Engineer: The target is the heat resistant RNA dependent ATPase of Thermus thermophilus, possibly one domain of it: GAMAERSLLTGEEGWRTYKATGPALSLPALVALLKGQGLEVGKVAEAEGGFYVDLRPEARPEVAGLRLEPARRVEGLLEIPSRTRRPARA

The starting binder is: SKSRLERLAEEFVEYIETDEDRAKELGRQMIAEAGGSLIAIFRVLENAADLEAFYYAAERIQEIAAELNQ

Predicted starting complex, target first:
Amino acid sequence: GAMAERSLLTGEEGWRTYKATGPALSLPALVALLKGQGLEVGKVAEAEGGFYVDLRPEARPEVAGLRLEPARRVEGLLEIPSRTRRPARA
Amino acid sequence: SKSRLERLAEEFVEYIETDEDRAKELGRQMIAEAGGSLIAIFRVLENAADLEAFYYAAERIQEIAAELNQ
Repeated sequence: GAMAERSLLTGEEGWRTYKATGPALSLPALVALLKGQGLEVGKVAEAEGGFYVDLRPEARPEVAGLRLEPARRVEGLLEIPSRTRRPARA
Repeated sequence: SKSRLERLAEEFVEYIETDEDRAKELGRQMIAEAGGSLIAIFRVLENAADLEAFYYAAERIQEIAAELNQ
């Protein structure tokens, strides 16, 4: 059923991975737009041709200027997902 | 040279933490100048601010846009 969805980026239950594309889109702009629509944003990853972003399975993402489609697989990642990145601590 | 939207973005970022009324007016002007396009606004904000300031400014501009649509 729909309740068993897992992120294609992390394997965590409770997420549906979307492919996001749009003209002149950046990762910060994508996150800002989704949060501005009241959506809970999970893992985000940059890829060739766009971005992958985890949203809740119940989300109904609808953002002007963006194409958001459920991803079937993840290809062409350019960065390690932010959960695995550890900024230096002073 | 810089467009009006780019100049407004620089001022918005400059005043957003120190002058709420001025920042709201600048934000309304940015929204009008961009024809309501948040993507266009975010492009100029990214150039005007580091990442932390960008997210703060982006949140504020979206709040202003929501107020205008009420």

Analyst: Every structure and outcome here is a computed prediction, with nothing measured in a lab.

Engineer: The first mutant has A58I and Q62W. Binder Ala58 grazes target Ala32, and binder Gln62 hydrogen-bonds to that residue's backbone. True or false: predicted binding changes very little.

Analyst: False; predicted binding deteriorates sharply, and the binder has no reliable placement. Both side chains grow, so crowding is possible, as is loss of the hydrogen bond.

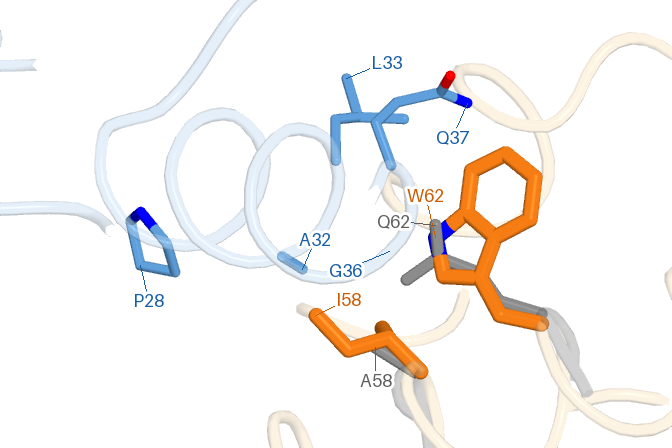
A58I and Q62W are overlaid on the parent's pose, with old side chains gray, new ones orange and target residues, including Ala32 and Gly36, blue. Dashes in these pictures mark polar contacts in a single prediction; only those that persist from model to model count as bonds in the text.

Engineer: How do F42I and R43Y affect recognition? Binder Phe42 rests against target Ala29, Ala32 and Leu33, and binder Arg43 against target Ala24.

Analyst: Predicted recognition suffers badly, with no convincing complex. Isoleucine may not cover that nonpolar patch as a flat ring does, though either swap could be responsible.

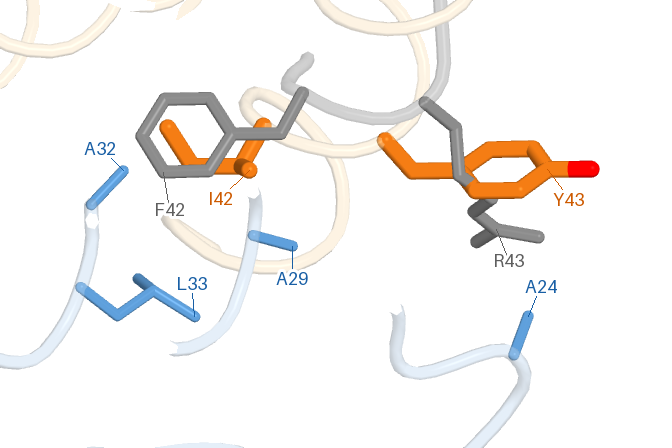
F42I and R43Y appear with target Ala24, Ala29, Ala32 and Leu33.

Engineer: Binder Tyr55 lies against target Pro28 and Val31. Y55M, with Q62L at the backbone-bonding glutamine, would impair recognition. True?

Analyst: True, modelled recognition is severely impaired, and the docking is uncertain. Leucine's side chain cannot hydrogen-bond, and methionine may suit the proline less than a ring does.

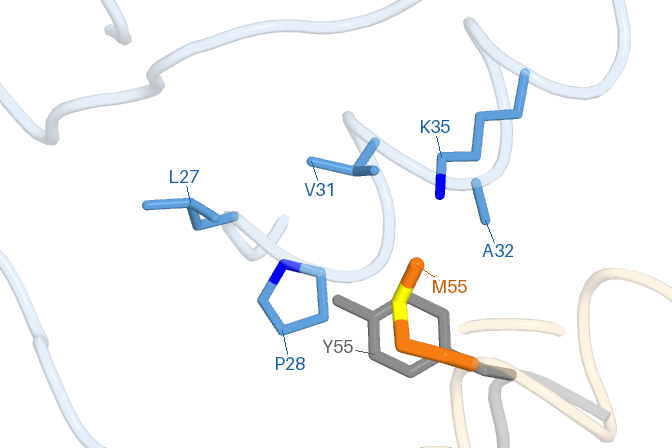
Y55M is shown with target Pro28, Val31 and Ala32.

Engineer: Binder Leu38 touches target Leu33, and binder Glu46 hydrogen-bonds to target Ser26. True or false: L38Y with E46Y makes little difference.

Analyst: False; expected binding falls steeply, and no dependable arrangement emerges. The tyrosines may be too bulky for these sites.

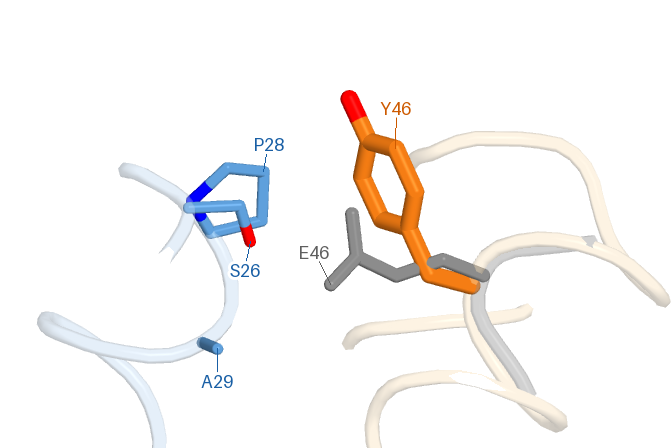
E46Y is overlaid on the parent's pose beside target Ser26, Pro28 and Ala29.

Engineer: What about F42M and Q62L, replacing the ring and the amide that both meet target Ala32?

Analyst: Predicted recognition suffers. Binder Met42 keeps target Ala29 and Leu33 but misses Ala32, while binder Leu62 only brushes target Ala32 and Gly36. Binder Ile39 gains contact with target Leu66, which apparently cannot offset those losses.

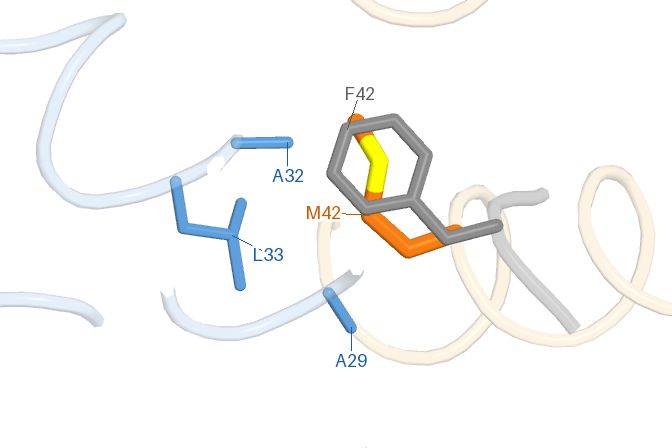
F42M appears with target Ala29, Ala32 and Leu33.

Engineer: E46D shortens the partner of target Ser26, and L51F enlarges a leucine resting on target Pro28. Together they would impair recognition. True?

Analyst: True, predicted recognition is far poorer, with no trustworthy placement. Aspartate may fall short of the serine, or phenylalanine may crowd the proline.

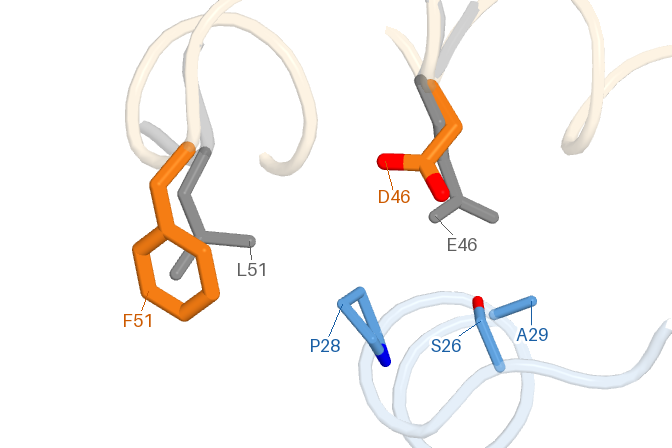
E46D and L51F are overlaid on the parent's pose near target Ser26 and Pro28.

Engineer: I16V is in the binder's first helix and S37N in a loop, where neither original residue steadily touches the target. True or false: predicted binding hardly changes.

Analyst: False; predicted binding improves, and both swaps enter the parent sequence. Neither new residue makes steady target contact, and binder Phe54 loses its contact with target Ala29, so the contacts do not explain the gain.

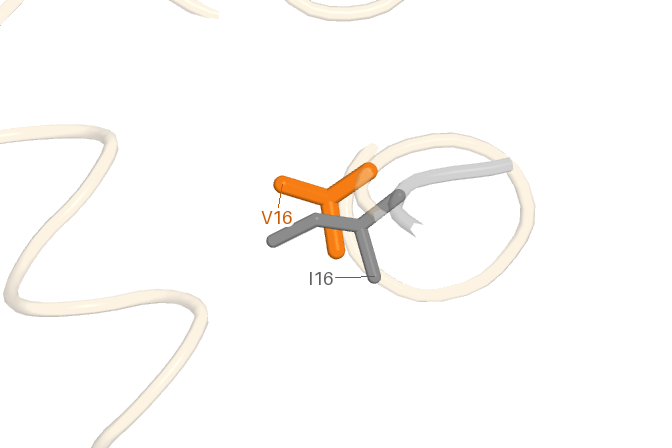
I16V is shown with no target residue close enough to draw.

Engineer: On this new parent sequence, what do L38F and A58V do? The leucine meets target Leu33, and the alanine skims target Ala32.

Analyst: Modelled recognition suffers greatly, and the binder finds no clear position. Both swaps stay nonpolar, which suggests a problem of size or shape.

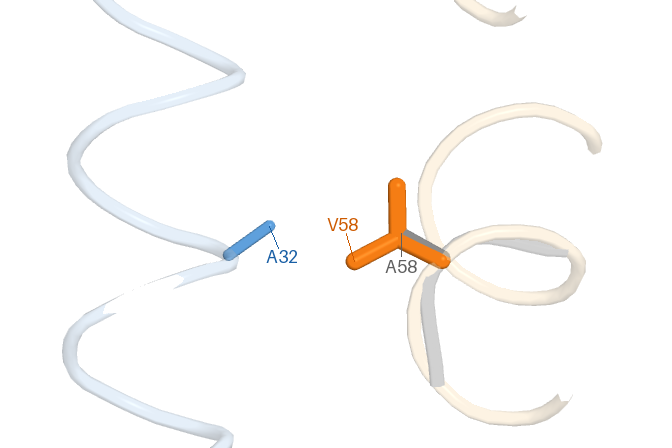
A58V is overlaid on the parent's pose beside target Ala32.

Engineer: F42M and Q62Y replace the ring on the target helix and the glutamine bonded to its backbone. That would impair recognition. True?

Analyst: True, predicted recognition is heavily impaired. Binder Tyr62 hydrogen-bonds to the backbone of target Leu33 and lies against that residue and target Gly36. However, binder Met42 again misses target Ala32, and binder Leu38 loses target Leu33. The new bond seemingly cannot make up for what is lost.

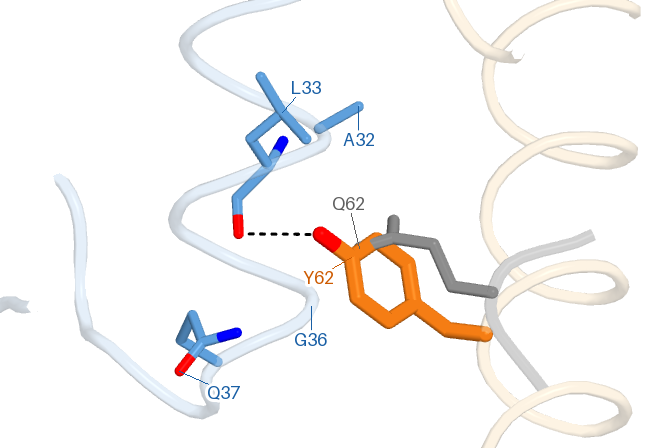
Q62Y appears with target Ala32, Leu33, Gly36 and Gln37.

Engineer: Binder Ile39 now nestles against target Leu25 and Leu33. True or false: I39L, with Q62M at the bond to target Ala32, changes little.

Analyst: False; computed binding deteriorates. Binder Leu39 only skims target Pro23, Leu25, Ala29 and Leu33, and binder Met62 touches target Gly36 without the hydrogen bond. Looser packing and the missing bond may both contribute.

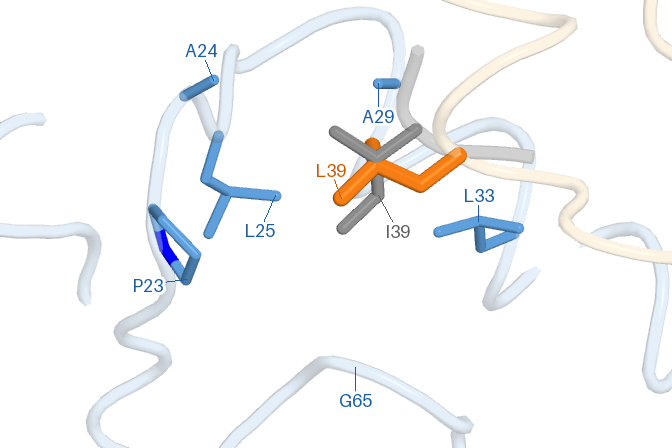
I39L is shown with target Pro23, Leu25, Ala29 and Leu33.

Engineer: How does recognition respond to I39E and A58V, at the isoleucine on the target's leucines and the alanine beside target Ala32?

Analyst: It suffers greatly in the prediction, leaving no credible complex. Burying a charge against leucines is probably costly, and valine may again lack room.

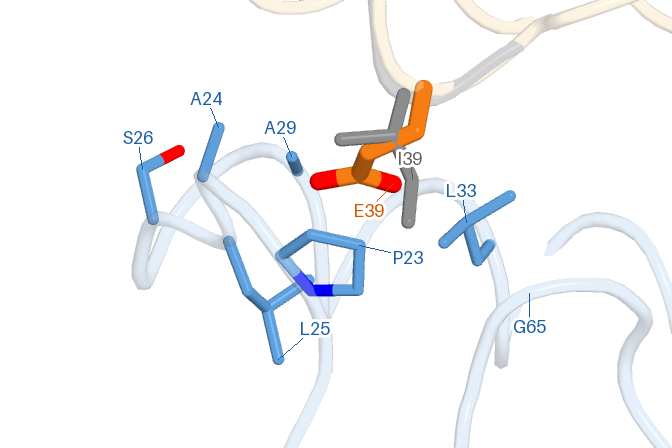
I39E is overlaid on the parent's pose near target Leu25 and Leu33.

Engineer: Binder Phe54 covers target Pro28 and Ala32. F54L, with Q62Y replacing the backbone-bonding glutamine, would impair recognition. True?

Analyst: True, expected recognition is much poorer, and the placement is unresolved. Leucine may cover less of the helix, but Q62Y also appears in an earlier heavy loss.

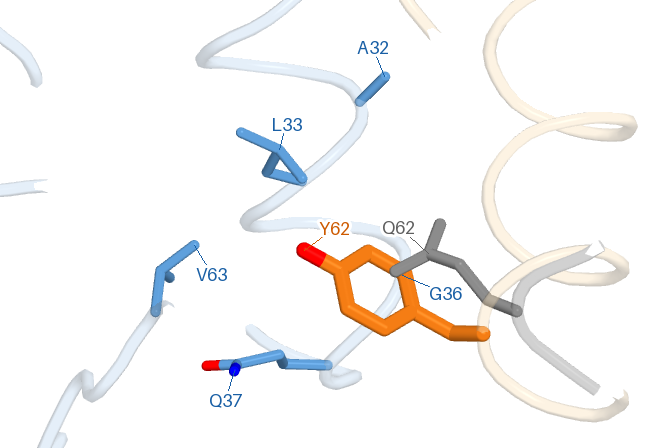
Q62Y is drawn with target Ala32, Leu33, Gly36 and Val63.

Engineer: Binder Glu46 bonds to target Ser26 and now also touches target Pro28. True or false: E46Y, with Q62W at the bond to target Ala32, matters little.

Analyst: False; predicted binding drops sharply, without a reliable docking. Large rings probably cannot reproduce the hydrogen-bond geometry of the flexible polar side chains they replace.

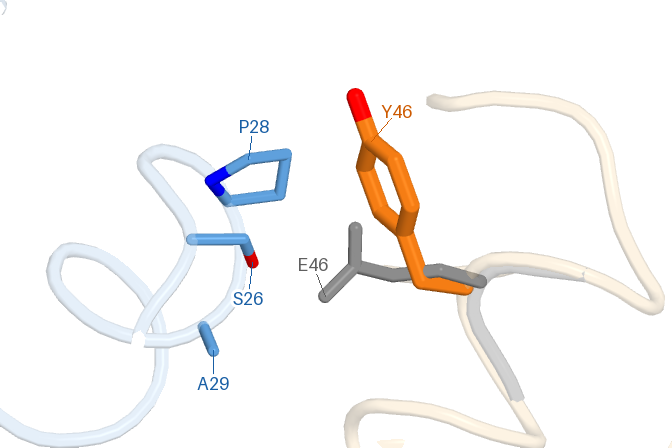
E46Y is overlaid on the parent's pose with target Ser26, Pro28 and Ala29.

Engineer: What is the effect of F42Y and Y55M? Binder Phe42 sits on target Ala29, Ala32 and Leu33, and binder Tyr55 on target Pro28, Val31 and Ala32.

Analyst: Modelled recognition suffers severely, with no settled arrangement. The added hydroxyl may fit the nonpolar patch poorly, although Y55M could equally be the cause.

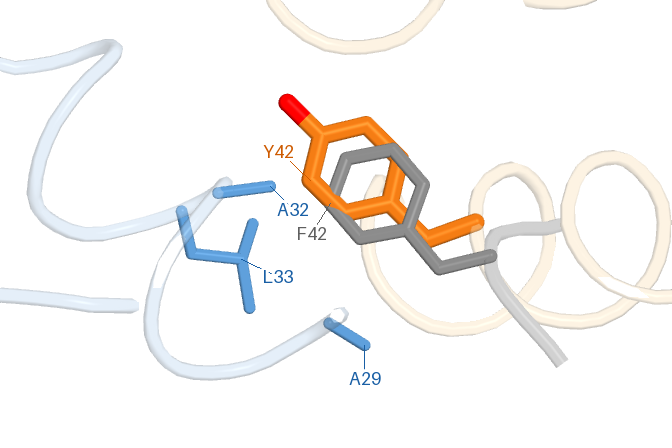
F42Y appears with target Ala29, Ala32 and Leu33.

Engineer: Binder Arg43 now hydrogen-bonds to the backbone of target Ala24 and touches target Ser26, the partner of binder Glu46. R43Y with E46S would impair recognition. True?

Analyst: True, predicted recognition is greatly impaired, and the complex is uncertain. Serine may be too short, and tyrosine too rigid, to keep the polar links to this target loop.

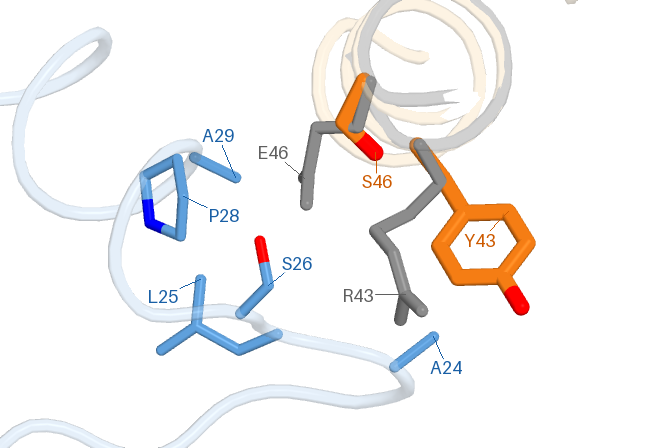
R43Y and E46S are overlaid on the parent's pose near target Ala24 and Ser26.

Engineer: I39K and F54K replace the isoleucine on target Leu25 and Leu33 and the ring on target Pro28 and Ala32. True or false: little changes.

Analyst: False; expected binding deteriorates drastically, with no dependable placement. These nonpolar patches probably offer lysine nothing in return for the water its charge must shed.

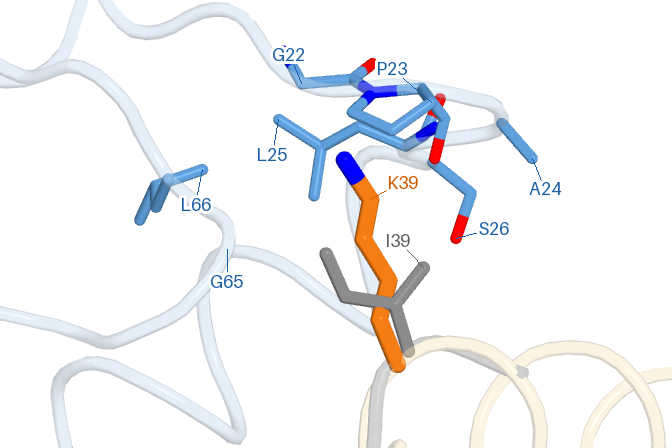
I39K is overlaid on the parent's pose near target Pro23, Leu25 and Leu66.

Engineer: How about I39M and E46Q, at that same isoleucine and the glutamate meeting target Ser26 and Pro28?

Analyst: Predicted recognition suffers. Binder Gln46 keeps the glutamate's contacts, while binder Met39 holds target Leu25 but trades Leu33 for Ala29. The altered packing may be the cost, though the lost charge could also matter.

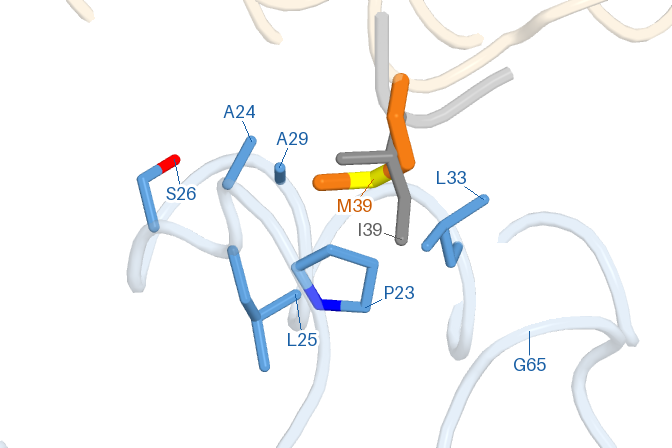
I39M appears with target Leu25, Ala29 and Leu33.

Engineer: Binder Glu52 and Ala65, in the fourth helix, have no lasting target contact. E52K with A65D would impair recognition. True?

Analyst: Not true; predicted recognition improves, and both swaps join the parent sequence. Neither new residue steadily touches the target, so the contacts give no explanation. The redistribution of charge might play a part.

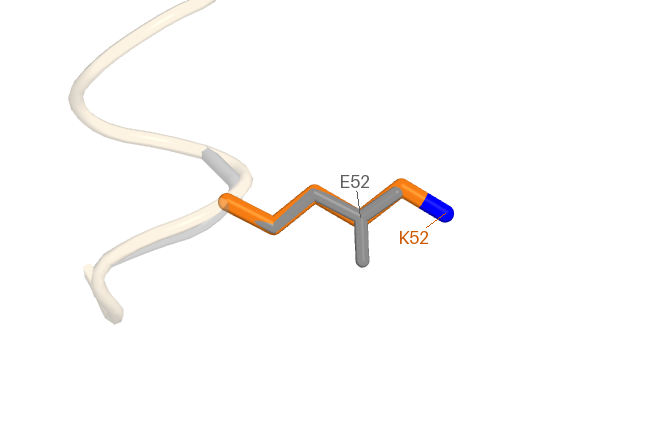
E52K is shown with no target residue near enough to draw.

Engineer: I39V trims the isoleucine on target Leu25 and Leu33, and E46G removes the side chain meeting target Ser26 and Pro28. True or false: predicted binding barely moves.

Analyst: False; predicted binding falls far below that of the parent sequence, with no clear docking. Glycine gives up the side-chain hydrogen bond and may loosen the helix, while valine may leave a gap.

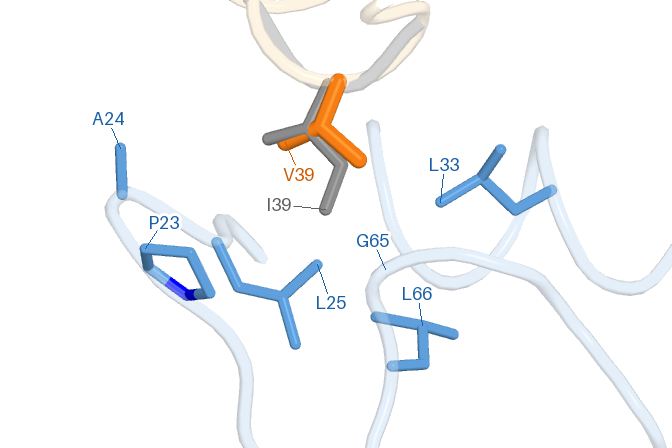
I39V is overlaid on the parent's pose near target Leu25 and Leu33.

Engineer: Which design is best overall?

Analyst: The one carrying I16V, S37N, E52K and A65D, predicted to be far better than the start: SKSRLERLAEEFVEYVETDEDRAKELGRQMIAEAGGNLIAIFRVLENAADLKAFYYAAERIQEIDAELNQ

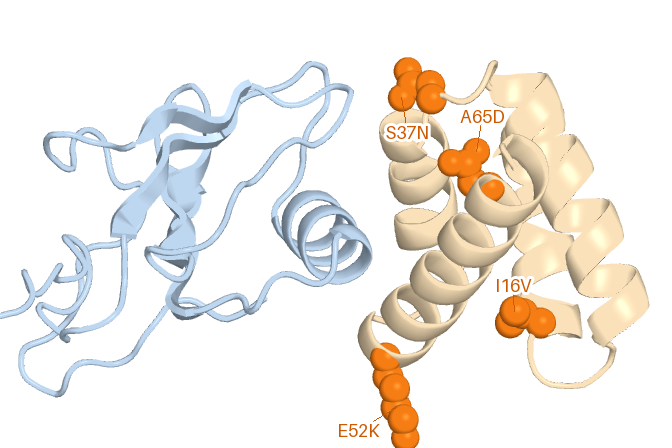
The final complex shows the target in pale blue, the binder in pale orange and the side chains changed from the start as orange spheres.

Engineer: What does this target want from a binder?

Analyst: The predictions favor closely fitted nonpolar side chains flanked by hydrogen bonds. On the binder's third helix, aliphatic Leu38 and Ile39 meet target Leu33, with the isoleucine also reaching target Leu25, and the Phe42 ring covers target Ala29, Ala32 and Leu33. On the fourth, binder Leu51 and the rings of Phe54 and Tyr55 gather around target Pro28, with the rings extending to target Ala32.

Long polar side chains suit the edges: binder Arg43 touches target Ser26, binder Glu46 hydrogen-bonds to it, and binder Gln62 bonds to the backbone of target Ala32.

The predictions disfavor added bulk at binder positions 38 and 58, charges at 39 and 54, and replacing the rings or the polar side chains, even conservatively. Because the swaps come in pairs, each individual preference is an inference. The predicted gains come from keeping the contact residues and changing positions outside them.